# A nanobody against a Pasteurella TonB C-terminal domain-containing protein

An arginine projects from a helix of the target, a TonB C-terminal domain-containing protein from Pasteurella, offering a binder both a positive charge and a long hydrocarbon stem. The binder here is a nanobody, altered in successive rounds that each start from the running best. All structures, and all judgments of whether a change strengthens, weakens or preserves binding, are computed rather than measured.

Target sequence: MKPLKLLFCLLLTSCTIKETAYSPIKDNHSPPIYSGCEQYGKEQLKRCFQTKISQHIYKYSDTLKSYASDKEEPIKITVFFNIEKTGIVKITSVKPEIMKQDIVDILKRLPPIKPAMNNNKPVTAEFRLPIRIQFSK

Starting nanobody: QVQLVESGGGLVQPGGSLRLSCAASGSSISDYDMGWYRQAPGEQRESVASMSTSGGTDYADSVKGRFTISRDNAKNTVALQMNSLKPEDTAVYYCHAVLFRRGKITDYWGQGTQVTVSS

Predicted complex (target, then binder):
Amino acid sequence: MKPLKLLFCLLLTSCTIKETAYSPIKDNHSPPIYSGCEQYGKEQLKRCFQTKISQHIYKYSDTLKSYASDKEEPIKITVFFNIEKTGIVKITSVKPEIMKQDIVDILKRLPPIKPAMNNNKPVTAEFRLPIRIQFSK
Amino acid sequence: QVQLVESGGGLVQPGGSLRLSCAASGSSISDYDMGWYRQAPGEQRESVASMSTSGGTDYADSVKGRFTISRDNAKNTVALQMNSLKPEDTAVYYCHAVLFRRGKITDYWGQGTQVTVSS
């Protein structure tokens, strides 16, 4: 018994699964670790980190409500930031720029972050985080 | 919600191989980061292998070069190929799925399958 869904999947031109076994030569890179993400593998650590940052911004987003348009469109924000070698978050820019100070104030409340590591040494990591916020009525 | 059921565990001699399978139902695994964890008696559950939605993989240092995670979207399954097994690999192995959406993280676990490596 073979499901028709298998035939539909085979018709897609992107049937190639991009899986490369990690090289045994160098496996010393670690993304920043947000508290609560420690259990995950390295590929999930980066996603966990970005999701936790987004969650934090959503939690304190009431201060952004004044930017909501009358058309009830979602607010679109892009946050550019670094996790410094020390674990300190530094915001490099925010789009739209008018929201930058609000985002800075929100991110000041982050818990300590374990910095990214390369060969057991902390390194600065750069992030671009797009966020969409829909305020309900 | 996704439900996960592991199979393929058993007793194997050191140096042997096993292939674990995780059948998913309720949702397509294509939306989830998938992984395998293990827990030996008296120990904390630890990550063994993971695969992101984009196909990126990661392995615990203790299993690199011996274990391979893979997924089959057509069968909605995830597998763990375990080669060159050692007694220290003895544990209950759990399939894991995690969804990262809109600032929310949701974890799903299977019931586990026992792997025993002993002569």

Numbering runs sequentially along each chain and follows no antibody scheme. The arginine is target Arg47, and its helix also presents Lys42, Glu43, Gln44, Cys48, Thr51, Lys52, Gln55 and Tyr58, with Tyr40 in the preceding loop. Initially, the binder's CDR1 and CDR2 loops make polar contacts with Arg47, while CDR3 covers Tyr40 and lies along the helix.

## CDR2 and CDR3 along the helix

Round 1 puts leucine in place of Ile105 in CDR3. Predicted affinity goes down sharply. The isoleucine rests against target Cys48, Thr51 and Lys52, whereas the leucine variant cannot be placed reliably on the target. Because the two side chains are isomers, this patch probably selects for shape as well as hydrophobicity.

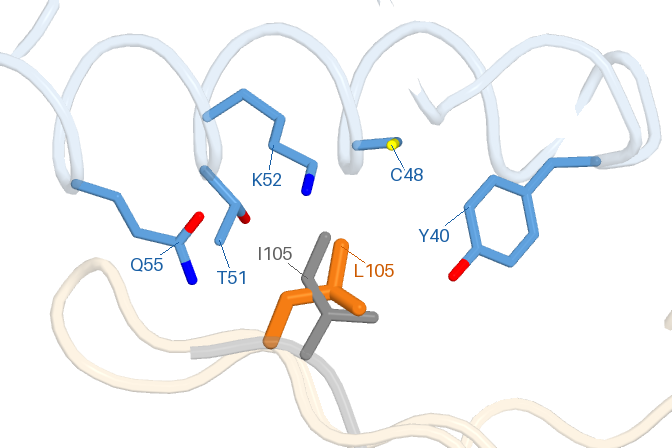
Leucine (new, orange) in place of binder Ile105 (old, gray), with target Tyr40, Cys48, Thr51, Lys52 and Gln55 in blue. These views use one predicted model apiece and draw its polar contacts as dashes; some don't hold up in repeat predictions, and the text doesn't count them.

Round 2 puts aspartate in place of Ser54 in CDR2. Versus the running best, this variant is predicted to be the stronger binder, and it is carried forward. The serine grazes target Lys18, and the aspartate has no consistent partner, although binder Asp58 gains contact with target Glu43. The added charge may suit a site rich in basic residues, but direct contacts do not explain the gain.

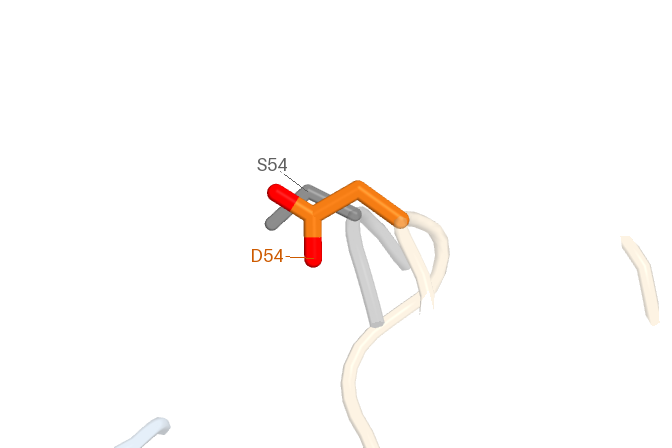
Aspartate in place of binder Ser54, with no target residue near enough to draw.

Round 3 combines isoleucine in place of Thr53 in CDR2 with serine in place of Arg101 and glutamate in place of Gly103 in CDR3. The computed binding verdict is favorable, and all three are kept. Ile53 lies against target Arg47, which the threonine by now only brushes. The backbone hydrogen bond to target Gln55 passes from position 103 to the previously unengaged position 101, leaving Glu103 at the margin. Binder Arg102 also gains contact with target Tyr58 and a hydrogen bond to the backbone of target Arg132. No single replacement can be credited.

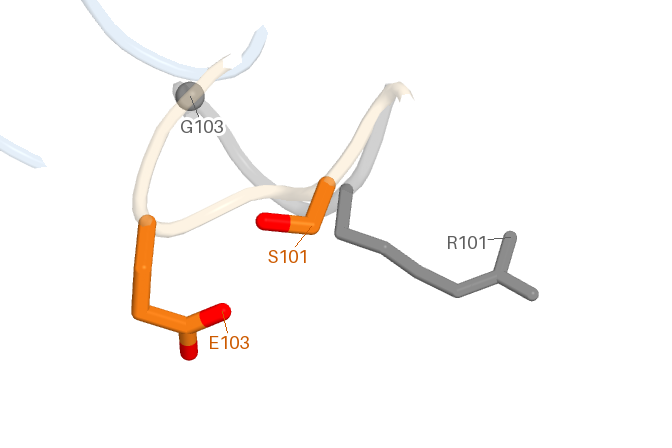
Glutamate in place of binder Gly103 and serine in place of Arg101, with the old binder laid onto the new pose.

Round 4 puts phenylalanine in place of Arg102 in CDR3. Modelled affinity holds about steady, and the arginine stays. The contacts with target Tyr58 and Arg132 give way to a glancing approach to target Gln50. Since the nanobody adopts a different pose, the tie does not show that the two side chains do the same job.

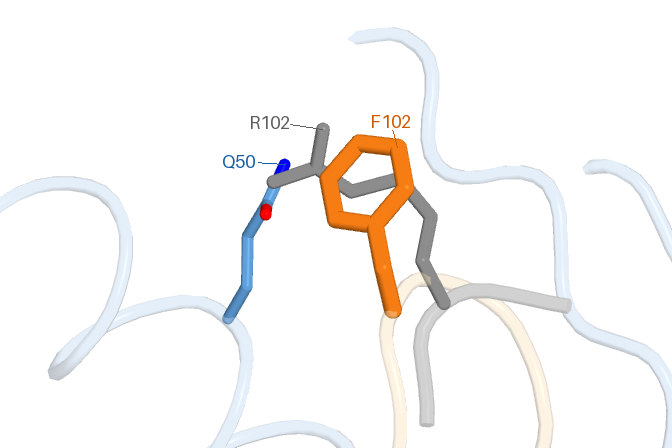
Phenylalanine in place of binder Arg102 near target Gln50, with the old binder laid onto the new pose.

## Around target Gln44 and Arg47

Round 5 puts leucine in place of Ile53 and histidine in place of Asp58 in CDR2, with tyrosine in place of Phe100 in CDR3. Benchmarked against the running best, the variant ranks far lower for predicted binding. Leu53 still meets target Arg47, but His58 loses the hydrogen bond to the target Lys42 backbone and the contact with Glu43. Tyr100 keeps target Arg47 and Thr51 while giving up Gln44 and Cys48. Binder Val98 also leaves target Tyr40, and binder Arg102 loses its hydrogen bond, suggesting a widespread loosening.

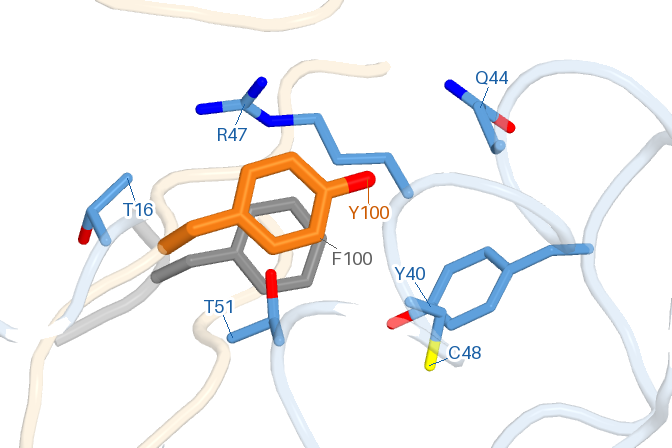
Tyrosine in place of binder Phe100, with target Tyr40, Gln44, Arg47, Cys48 and Thr51.

Round 6 puts alanine in place of Asp33 in CDR1, glutamate in place of Ile53 in CDR2 and threonine in place of Ser101 in CDR3. Carrying these, the nanobody is expected to bind much more weakly than the running best. Ala33 still touches target Gln44, the salt bridge to target Arg47 moves to Glu53, and Thr101 keeps the bond to target Gln55. Binder Asp58 loses its hydrogen bond to target Lys42. A relocated salt bridge may be a poor substitute, though the replacements are not separated here.

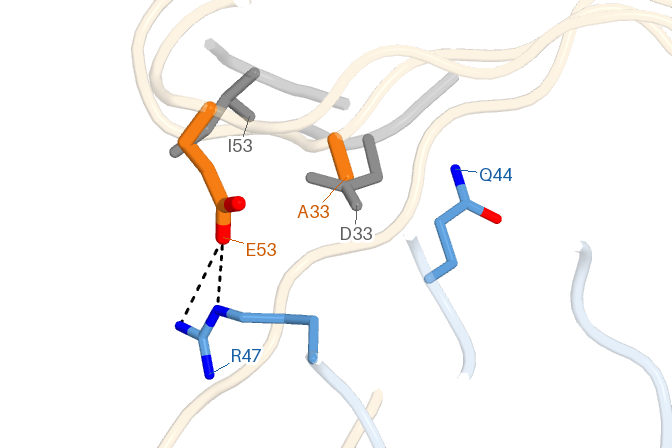
Alanine in place of binder Asp33 and glutamate in place of Ile53, with target Gln44 and Arg47.

Round 7 puts valine in place of Met34 in CDR1. Predicted affinity stays about the same, so the methionine remains. A marginal contact with target Gln44 becomes a hydrogen bond from the binder's backbone, but the extra bond brings no evident advantage.

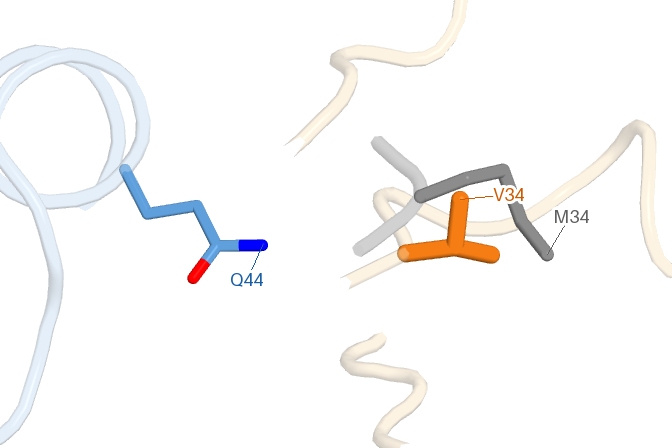
Valine in place of binder Met34, with target Gln44.

Round 8 puts glycine in place of both Ser52 and Thr57 in CDR2, and leucine in place of Phe100 in CDR3. Versus the running best, this is predicted to be a far weaker binder. The glycines give up only faint contacts with target Glu43. Leu100 retains target Arg47 and Cys48 but not Gln44 or Thr51, and binder Asp33 also parts from Gln44. Loss of the broad aromatic ring is a plausible cause, as is a more flexible CDR2.

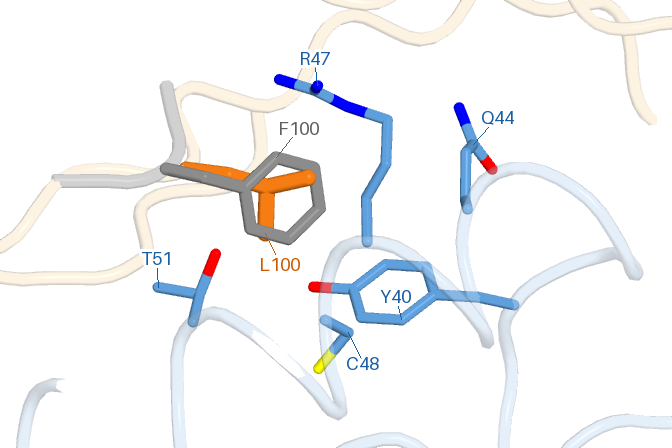
Leucine in place of binder Phe100, with target Tyr40, Gln44, Arg47, Cys48 and Thr51.

Round 9 puts asparagine in place of Asp33 in CDR1. The computed verdict on binding is unfavorable. Asparagine is similar in size but neutral, so the salt bridge disappears and the side chain merely skims target Gln44 and Arg47. Binder Ile53 loses its contact with Arg47 too. This isolated replacement suggests that negative charge matters at position 33.

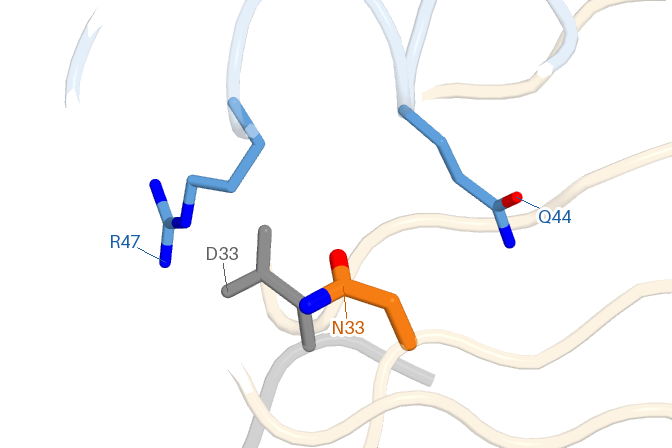
Asparagine in place of binder Asp33, with target Gln44 and Arg47.

## The helix from Glu43 to Gln55

Round 10 puts lysine in place of Thr57 in CDR2. Modelled affinity is essentially unchanged, and the threonine stays. Both side chains sit at the fringe of target Glu43, and the lysine forms no salt bridge despite its complementary charge.

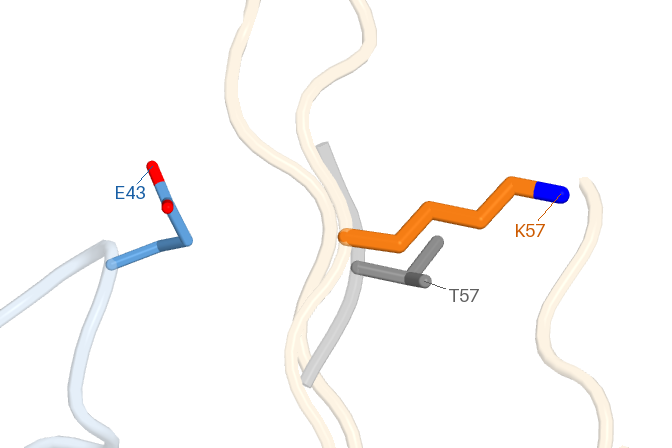
Lysine in place of binder Thr57, with target Glu43.

Round 11 puts tyrosine in place of Ser50 in CDR2. The variant ranks far below the running best for predicted binding. The serine sits against target Gln44, and the tyrosine reaches Glu43 as well, but the pose shifts. Binder His96 gains a hydrogen bond to Gln44, while binder Asp33 loses contact there. Binder Asp58 leaves target Lys42 and approaches the like charge of Glu43. The ring is probably too bulky for the original arrangement.

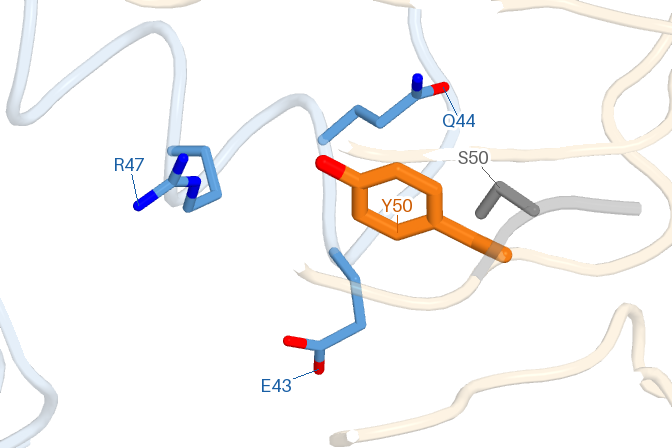
Tyrosine in place of binder Ser50, with target Glu43, Gln44 and Arg47.

Round 12 changes each CDR, with leucine in place of Asp33, aspartate in place of Ser50 and valine in place of Ser101. With these, the nanobody is expected to be a much weaker binder than the running best. The original residues engage target Arg47, Gln44 and Gln55, but the variant has no dependable pose to compare. Removing the charge at position 33 probably contributes, as in round 9.

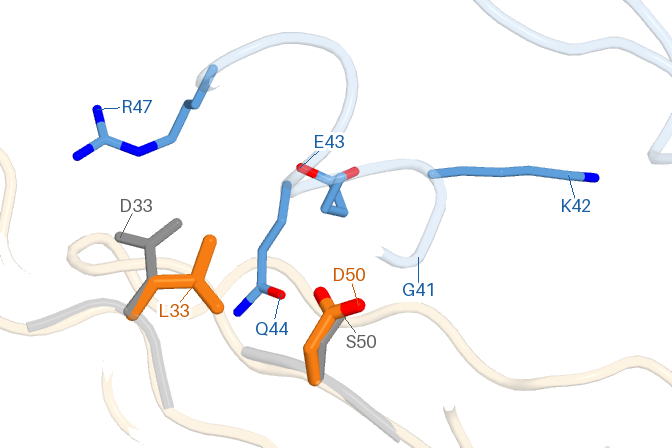
Leucine in place of binder Asp33 and aspartate in place of Ser50, laid onto the earlier pose beside target Lys42, Glu43, Gln44 and Arg47.

Round 13 puts threonine in place of Ser101 in CDR3, this time alone. Predicted affinity stays level, and the serine is retained. The hydrogen bond to target Gln55 persists, as is reasonable for a bond made by the backbone. The loss in round 6 therefore more likely arises at binder positions 33 or 53.

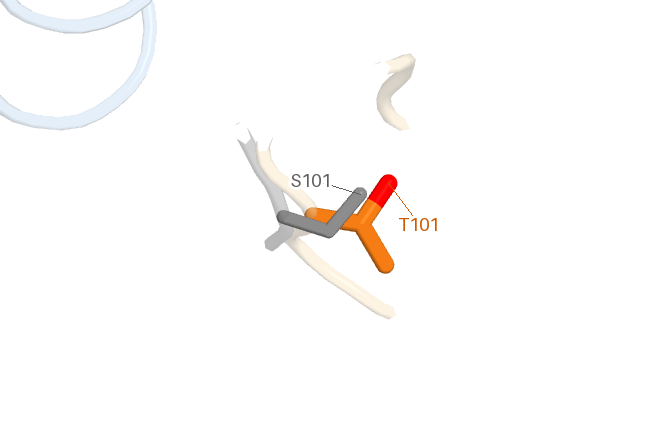
Threonine in place of binder Ser101, with no target residue near enough to draw.

## The Tyr40 loop and the neighboring helix

Round 14 puts valine in place of Ser50 in CDR2, with leucine in place of Val98 and tryptophan in place of Arg102 in CDR3. The computed binding verdict is strongly unfavorable. In the running best, these positions meet target Gln44, Tyr40, and Tyr58 with Arg132, respectively. All three side chains grow, so crowding is possible, but the variant's placement is too uncertain to identify a cause.

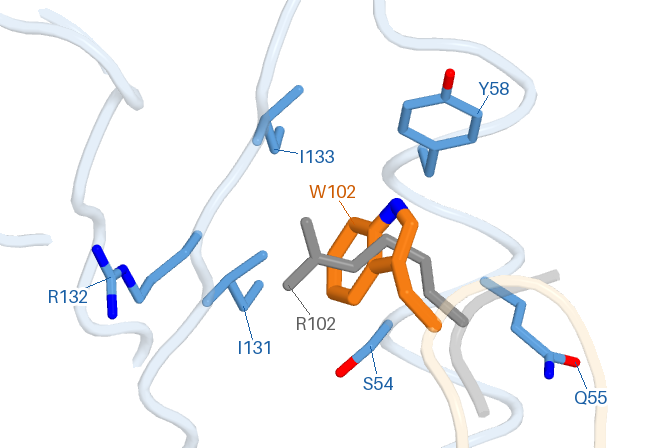
Tryptophan in place of binder Arg102, with target Gln55, Tyr58, Ile131, Arg132 and Ile133.

Round 15 puts glycine in place of Ser101, valine in place of Ile105 and alanine in place of Asp107, all in CDR3. Modelled affinity declines steeply, and no reliable pose emerges. Alanine cannot reproduce the aspartate's hydrogen bond to target Tyr40, and valine offers less surface to target Cys48, Thr51 and Lys52. Glycine may loosen the backbone that bonds to target Gln55. Any of these could contribute.

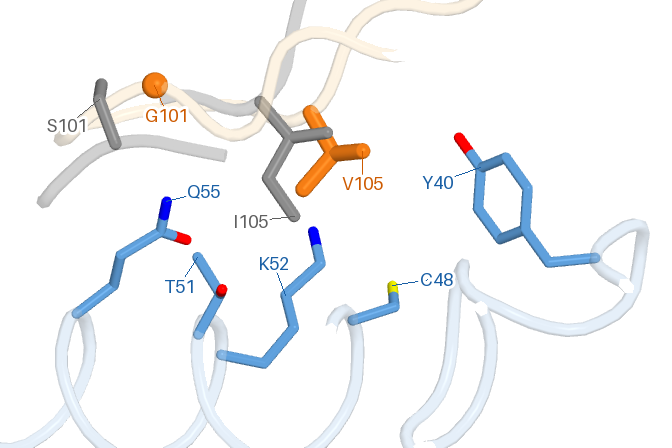
Valine in place of binder Ile105 and glycine in place of Ser101, with target Tyr40, Cys48, Thr51, Lys52 and Gln55.

Round 16 puts alanine in place of Ser52 in CDR2. The variant ranks about equal to the running best for predicted binding and is not adopted. Alanine contacts target Glu43 more fully than serine does, while binder Asp33 and Ile53 lose their packing against target Gln44 and Arg47, respectively. These changes may cancel, or each may matter little.

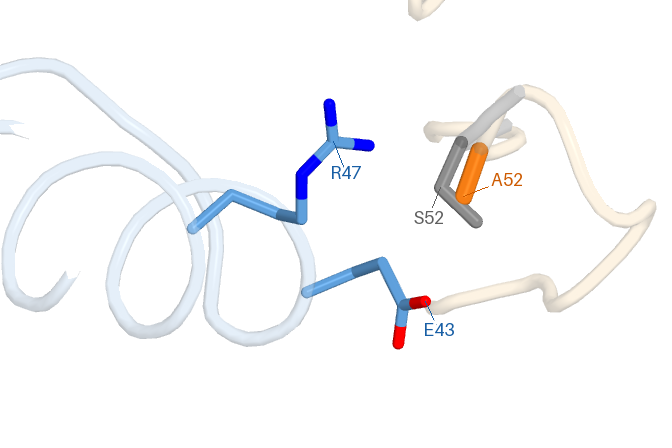
Alanine in place of binder Ser52, with target Glu43 and Arg47.

Round 17 puts threonine in place of Ile53 in CDR2, with glycine in place of Arg102 and proline in place of Ile105 in CDR3. Carrying these, the nanobody is predicted to bind far more weakly than the running best. The outgoing side chains touch target Arg47, Tyr58, Arg132 and the patch around Thr51, and the variant finds no convincing placement. Flexible glycine and constraining proline could both reshape CDR3, and round 1 already suggests that position 105 is sensitive.

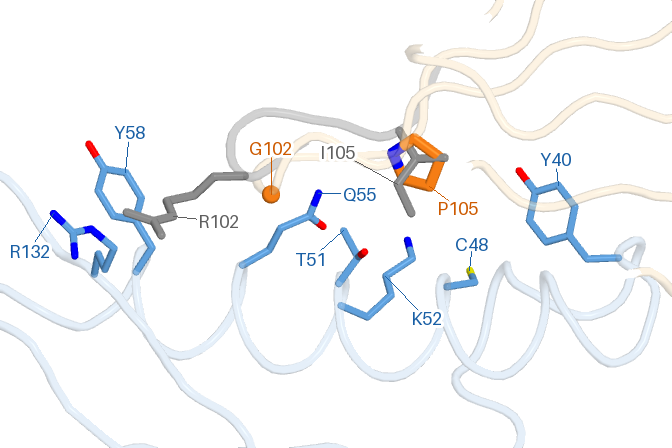
Proline in place of binder Ile105 and glycine in place of Arg102, laid onto the earlier pose beside target Cys48, Thr51, Lys52, Tyr58 and Arg132.

Round 18 puts threonine in place of Ser50 in CDR2. Predicted affinity goes up, and the replacement is kept. Threonine maintains the contact with target Gln44, while binder framework residue Tyr37 settles against target Tyr40 and hydrogen bonds to the backbone of Gly41. In exchange, binder Asp33 and Ile53 lose their packing against target Gln44 and Arg47. Binder Asp58 also loses its bond to target Lys42 and nears the negative charge of Glu43. The added methyl group may improve the seating against the loop without the disruption caused by tyrosine.

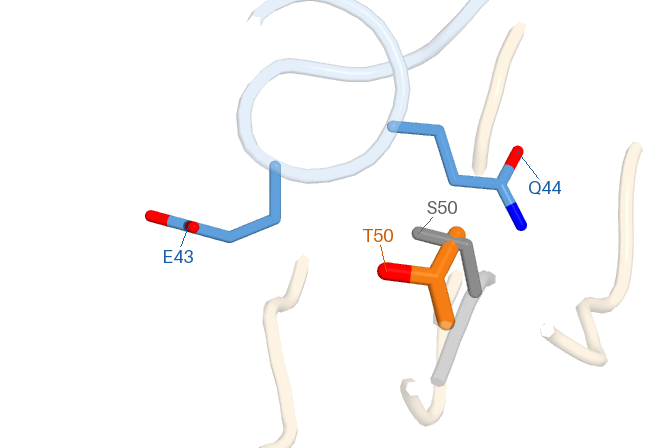
Threonine in place of binder Ser50, with target Glu43 and Gln44.

## The whole interface

The best design overall is that of round 18, which differs from the start by Thr50, Ile53, Asp54, Ser101 and Glu103. It ranks far above the starting nanobody for predicted binding, although confidence in its modelled interface is only moderate.

Final nanobody: QVQLVESGGGLVQPGGSLRLSCAASGSSISDYDMGWYRQAPGEQRESVATMSIDGGTDYADSVKGRFTISRDNAKNTVALQMNSLKPEDTAVYYCHAVLFSREKITDYWGQGTQVTVSS

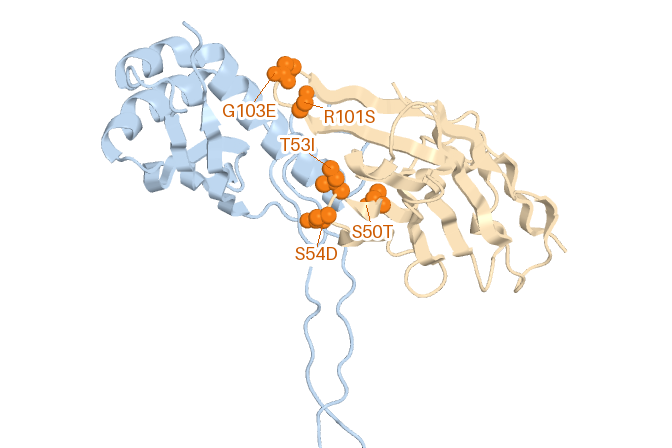
The final complex, with the target pale blue, the binder pale orange and the side chains that differ from the start as orange spheres.

The predictions favor a binder that pairs target Arg47 with an aspartate at position 33 and covers the helix with the hydrophobic side chains of Phe100 and Ile105. Single replacements support Asp33 and Ile105, whereas the case for Phe100 rests on its broad contacts and on combined changes. Binder Tyr37, His96, Val98 and Asp107 surround target Tyr40, and binder Arg102 extends the interface to target Tyr58 and Arg132. Opposite target Gln44, position 50 favors a small polar side chain, with threonine ahead of serine. Position 101 bonds through its backbone and accepts serine or threonine, and aspartate is preferred to serine at position 54 despite having no steady partner.

Binder positions 34, 52 and 57 tolerate the single replacements tried. The predictions argue against neutralizing Asp33, placing a bulky ring at position 50, reshaping Ile105 even conservatively, or stripping several CDR3 contacts at once.